The target was the TipAS antibiotic-recognition domain-containing protein from Clostridium.

Target sequence: MKGDEVFTLFDKLYIEAYKKEHGKEVEKIYKNNIYKEIYKNVSKYTKQDWQNLKERLNYIYEDMIVLMDRDPGSVSVQALVEELRKYYSDSFYKCDLIMFRALGRLYIEDKSFREKINHKKDGLAEFLSEAIEIYCDIHENRL

Starting minibinder sequence: MTEEEKRVMGKLSDDAVEFIADVQGKSEDEIRDEALKVVREALEVGDESDAEGSLIYWMFQHLV

All complexes described here were modeled, and their binding outcomes are predictions rather than measurements.

## Variant 1: E18→Q

The mutation E18→Q, in the binder's second helix, was predicted to boost binding and was carried forward. Glutamate and glutamine both lay against target K47, so the contacts did not explain the preference for the neutral amide.

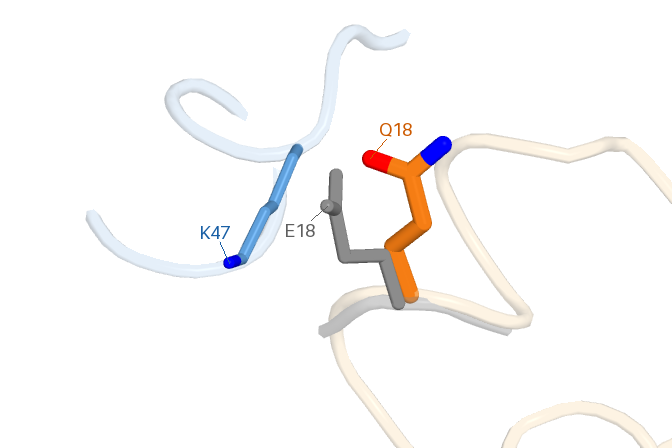
Binder E18→Q beside target K47, with the old side chain gray, the new one orange and target residues blue. Dashes in these pictures mark polar contacts in a single prediction; the discussion ignores those that don't recur across predictions.

## Variant 2: D22→K

Introducing D22→K further along that helix diminished predicted binding, and the variant was discarded. The aspartate had formed a salt bridge with target K47, whereas the lysine only grazed target Q51. Replacing an attractive charge pair with two positive charges was the likely cost.

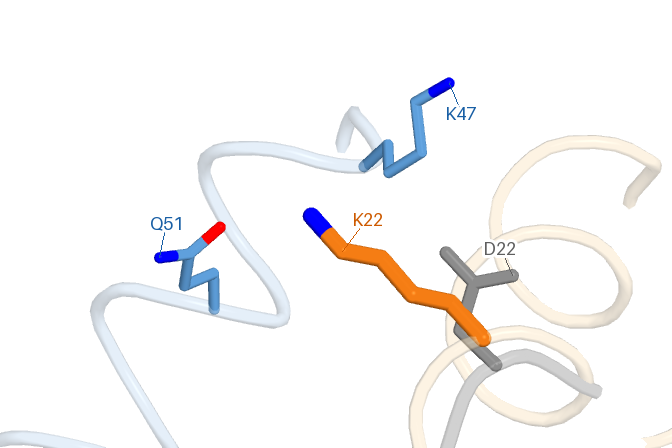
Binder D22→K with target K47 and Q51.

## Variant 3: A16→R and G46→Q

Together, A16→R in helix 2 and G46→Q in a loop were predicted to diminish binding sharply and were not kept. The alanine had rested on target W50 and the glycine had brushed target V6, but the variant could not be placed reliably on the target. Arginine may have been too large beside the tryptophan, although neither mutation was tried alone.

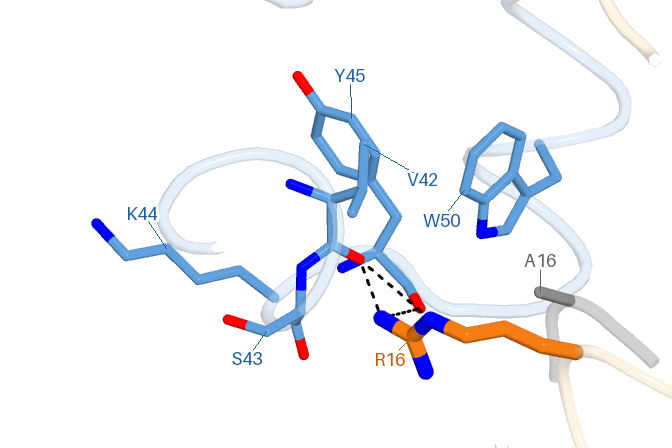
Binder A16→R with target V42, S43, K44, Y45 and W50.

## Variant 4: D15→Y

With D15→Y in helix 2, predicted binding fell steeply, leaving variant 1 the best design so far. Both side chains contacted target T46 and K47, but only aspartate hydrogen-bonded to the K47 backbone. The lost bond may have mattered, or the ring may have been too bulky for the site.

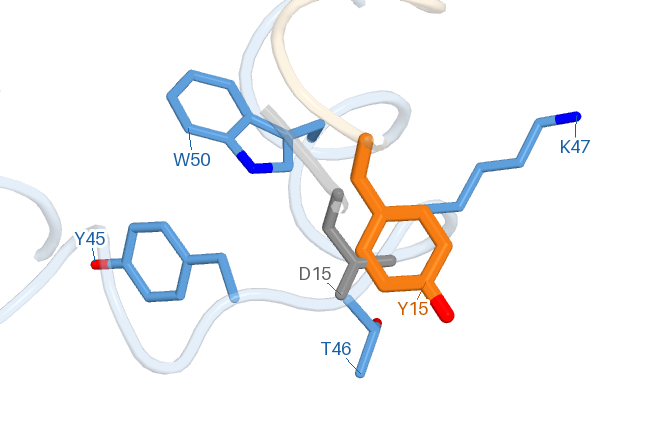
Binder D15→Y with target Y45, T46, K47 and W50.

## Variant 5: V45→A and Q61→S

Pairing V45→A in helix 3 with Q61→S in helix 4 was predicted to boost binding, and both were retained. Valine had packed against target V6, while alanine only skimmed the target's N-terminal residues. Serine preserved glutamine's contact with target F113. Shorter side chains may have let the helices settle more comfortably, but the gain could not be assigned to either one.

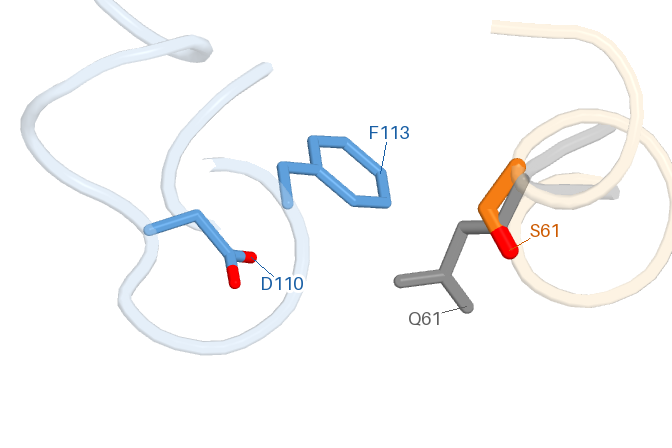
Binder Q61→S with target D110 and F113.

## Variant 6: Y57→K

The helix 4 mutation Y57→K was expected to diminish binding severely and was rejected. The tyrosine had lain against target T8, F10 and Y35, whereas the lysine packed only against target F7. In this arrangement it apparently gave up a broad aromatic contact without finding a partner for its charge.

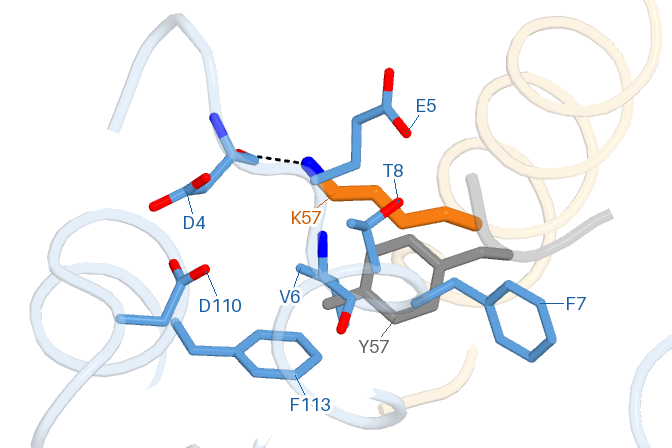
Binder Y57→K with target D4, E5, V6, F7, T8, D110 and F113.

## Variant 7: Q18→E

The reversion Q18→E was predicted to diminish binding, so glutamine stayed. Contact with target K47 again persisted with either residue. The result agreed with variant 1 and showed that an acid beside a lysine was not automatically favored in the models.

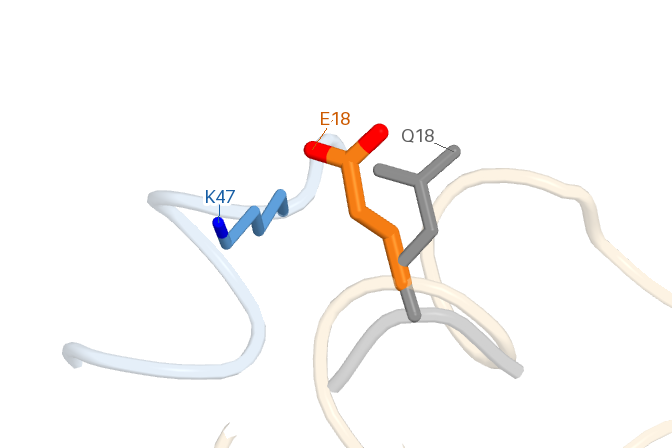
Binder Q18→E beside target K47.

## Variant 8: D22→L, G46→K and H62→Q

Combining D22→L, G46→K and H62→Q greatly diminished predicted binding, and none was adopted. Leucine could not maintain the salt bridge to target K47, the loop lysine found no stable partner, and glutamine in helix 4 touched the target as lightly as histidine had. The binder also shifted, losing the hold of its D15 on target T46 and the K47 backbone. Loss of the salt bridge was a plausible contributor, as in variant 2.

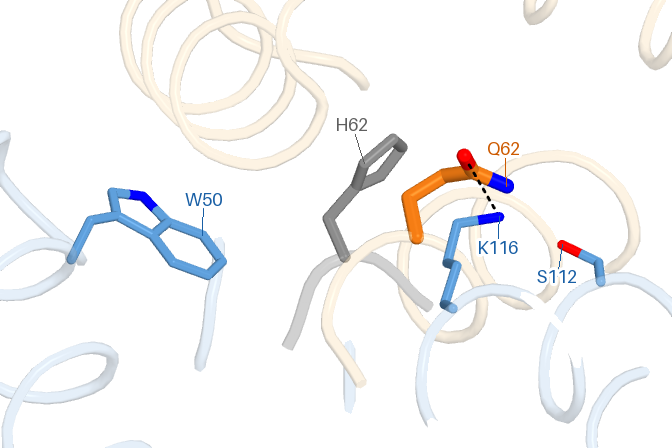
Binder H62→Q with target W50, S112 and K116.

## Variant 9: F19→Y, F60→Y and H62→T

A large fall in predicted binding followed F19→Y, F60→Y and H62→T, and variant 5 remained the best design so far. Binder residue 19 kept target W50 and Q51 but lost K54. Binder residue 60 gained a hydrogen bond to target Y88 and contact with F113, but left I38 and Y93, while residue 62 stayed marginal. The added hydroxyls may have suited these largely hydrophobic sites poorly, though the individual effects were not separated.

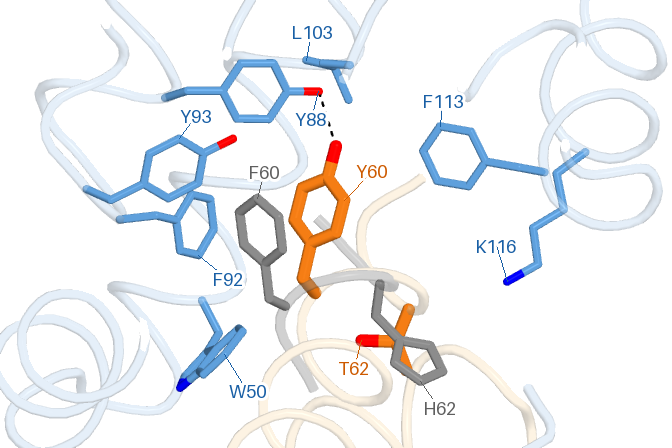
Binder F60→Y and H62→T with target W50, Y88, F92, Y93, L103, F113 and K116.

## Variant 10: D15→A, Q24→E and S54→A

The combination of D15→A, Q24→E and S54→A was predicted to boost binding and became the best design so far. Alanine at binder position 15 kept target T46 but gave up K47, showing that the backbone hydrogen bond was dispensable in this setting. Binder E24 just reached target K116, and A54 made no lasting contact.

Elsewhere, binder D47 gained a salt bridge to target K28, S49 a hydrogen bond to target N32, and V23 packing against target K54. Binder Y57 moved off target F10 and Y35. The benefit may therefore have come from a resettling of the wider interface.

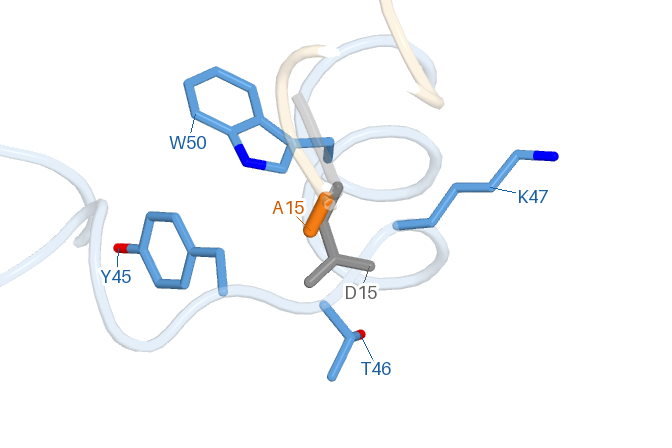
Binder D15→A with target Y45, T46, K47 and W50.

## Variant 11: A15→V, E52→Q and F60→M

Predicted binding was essentially unchanged by A15→V, E52→Q and F60→M, which were not carried forward. Valine added target K47 to the T46 contact, and glutamine preserved the packing and backbone hydrogen bond with target Y39. Methionine lay against target Y88 and F113 instead of F92. A flexible hydrophobic residue thus seemed tolerable among these aromatics, although gains and losses could have cancelled.

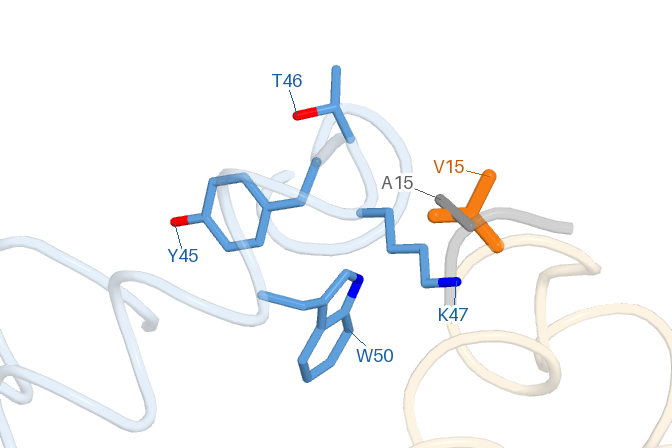
Binder A15→V with target Y45, T46, K47 and W50.

## Variant 12: E41→T

In helix 3, E41→T made no appreciable difference to predicted binding and was set aside. Threonine packed against target D4, where glutamate had made no lasting contact. This addition near the target's N-terminus apparently counted for little.

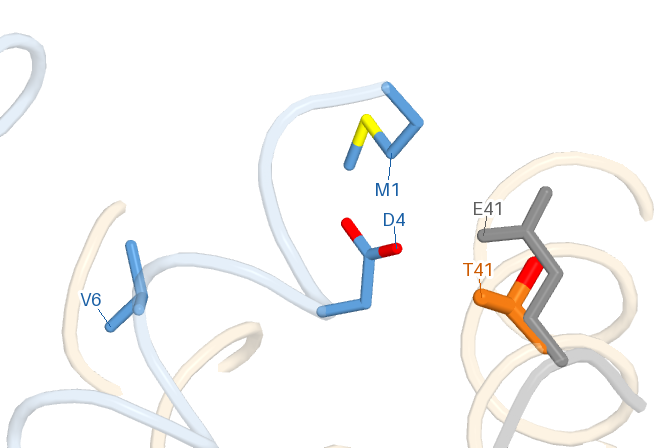
Binder E41→T with target M1, D4 and V6.

## Variant 13: Y57→K

Introduced into variant 10, Y57→K was predicted to boost binding and was retained. The tyrosine now lay against target L106, D110 and F113, hydrogen-bonding to D110. Lysine kept all three contacts and replaced the hydrogen bond with a salt bridge, while binder F60 gained packing against target Y88 and F113.

The contrast with variant 6 suggested that placement decided the value of this mutation. After the three mutations of variant 10, lysine could apparently rest its hydrocarbon stem on nonpolar residues while its charged tip met an acid.

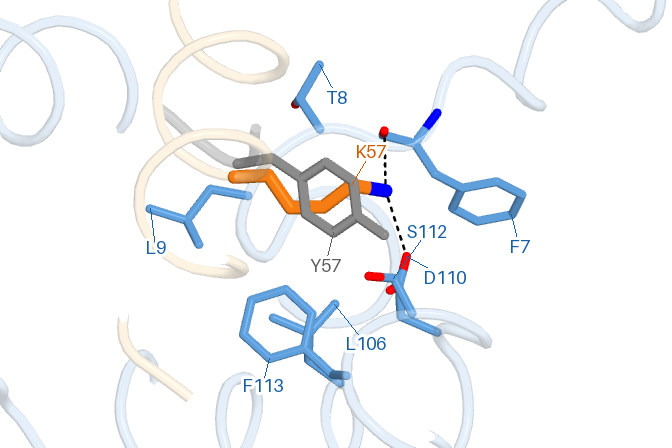
Binder Y57→K with target F7, T8, L9, L106, D110, S112 and F113.

## Variant 14: A15→Q

On its own, A15→Q was predicted to diminish binding markedly, so alanine stayed. Glutamine reached target K47 as well as T46, but the binder's more distant links to target K28 and N32 disappeared. Taken with the tyrosine of variant 4, this suggested that a large residue here disturbed the seating of the binder.

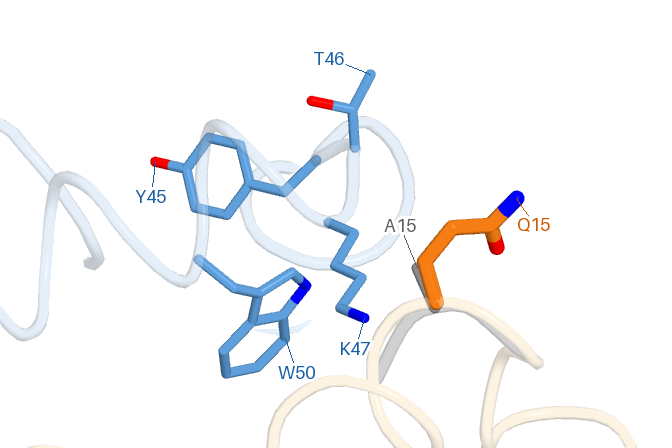
Binder A15→Q with target Y45, T46, K47 and W50.

## Variant 15: A16→V, E24→R and A45→S

The mutations A16→V, E24→R and A45→S left predicted binding about level and were not kept. Valine rested on target W50 as alanine had, and binder residue 45 stayed off the interface. Arginine lost the salt bridge that E24 had by now formed with target K116, suggesting that this pair was dispensable unless another mutation compensated.

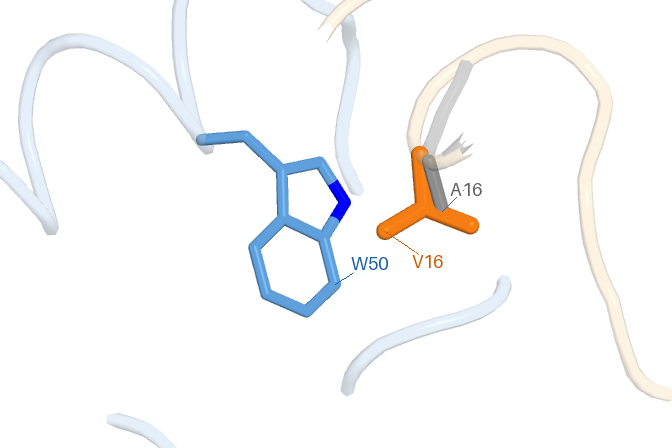
Binder A16→V beside target W50.

## Variant 16: D50→P, K57→N and F60→L

Three helix 4 mutations, D50→P, K57→N and F60→L, together diminished predicted binding and were dropped. Proline lost a faint contact with target K31, and asparagine traded the site around target D110 for F7. Leucine kept target F92 and gained W50, but lost I38, Y88 and F113. The binder shifted, and the lost salt bridge, the reduced packing or a proline-distorted helix could each have contributed.

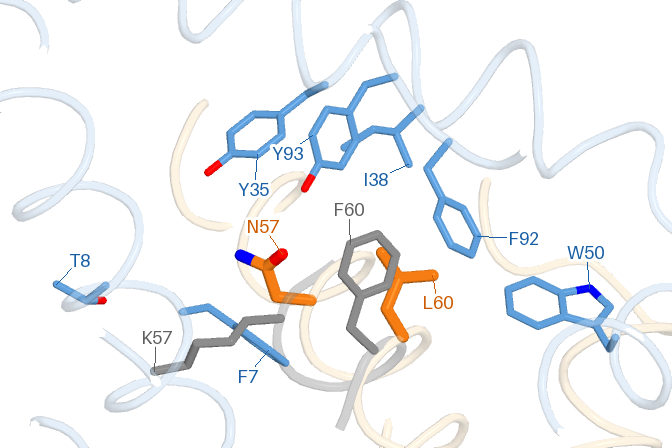
Binder F60→L and K57→N with target F7, T8, Y35, I38, W50, F92 and Y93.

## Variant 17: A15→V and E52→S

When A15→V was paired with E52→S, predicted binding dropped heavily, and the pair was rejected. Valine again touched target T46 and K47, serine lost glutamate's slight contact with target Y35, and binder Q18 and D22 both disengaged from K47. Because valine had been tolerated in variant 11, the loss probably depended on the accompanying residues.

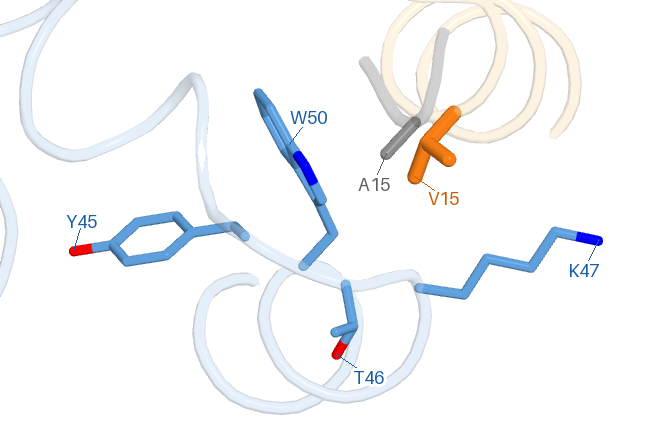
Binder A15→V with target Y45, T46, K47 and W50.

## Variant 18: L12→S, F19→P and E52→G

Together, L12→S, F19→P and E52→G were predicted to diminish binding greatly and were discarded. Serine in the loop only brushed target Y39 and V42, and glycine made no stable contact. Proline kept target W50 and gained K47, but lost the phenylalanine's reach to Q51 and K54. The binder shifted and lost its links to target K28 and N32. Proline and glycine both tend to destabilize helices, which may have compounded the loss of the ring.

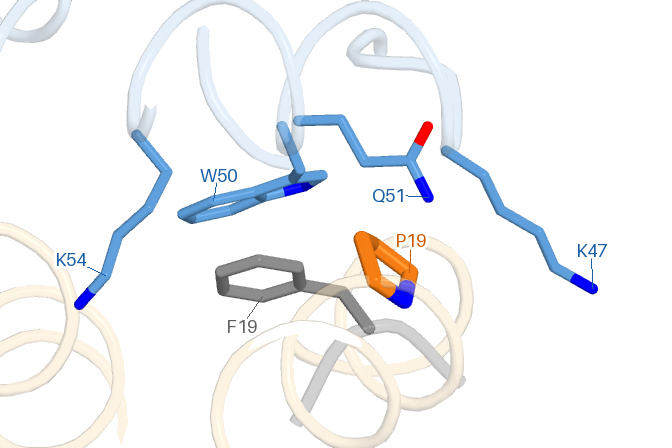
Binder F19→P with target K47, W50, Q51 and K54.

## The resulting design and the target's preferences

Variant 13 was the best design overall, carrying D15→A, E18→Q, Q24→E, V45→A, S54→A, Y57→K and Q61→S. Its interface was modeled with confidence, and it was predicted to bind far better than the starting design.

Final minibinder sequence: MTEEEKRVMGKLSDAAVQFIADVEGKSEDEIRDEALKVVREALEAGDESDAEGALIKWMFSHLV

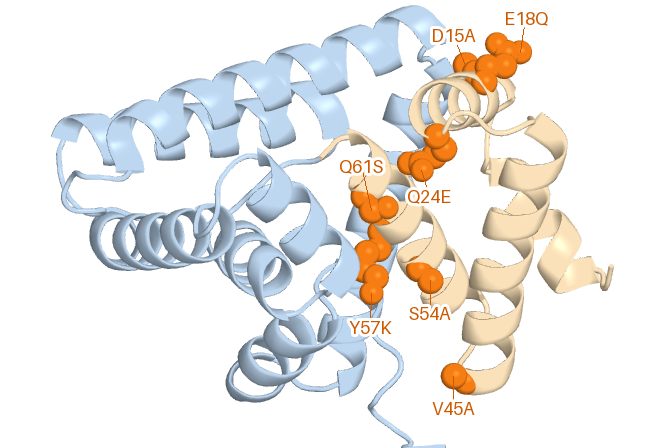
The final complex, with the target pale blue, the binder pale orange and side chains differing from the start shown as orange spheres.

The predictions favored a hydrophobic center carried by binder helices 2 and 4. Binder A16, F19, M59 and L63 gathered around target W50, F60 lay among target I38, Y88, F92 and F113, and I56 covered target Y35 and I38. Around this center, they favored a small residue at binder position 15 against target T46, neutral glutamine at 18 and aspartate at 22 beside target K47, and lysine at 57 provided that it could reach target D110. Links from binder D47 and S49 to target K28 and N32 were lost in several variants with weaker predicted binding.

The predictions argued against large residues at binder position 15 and against removing the acid at 22. Less certainly, since these came in combinations, they disfavored arginine at 16, tyrosine at 19 or 60, and proline or glycine substitutions within the contacting helices.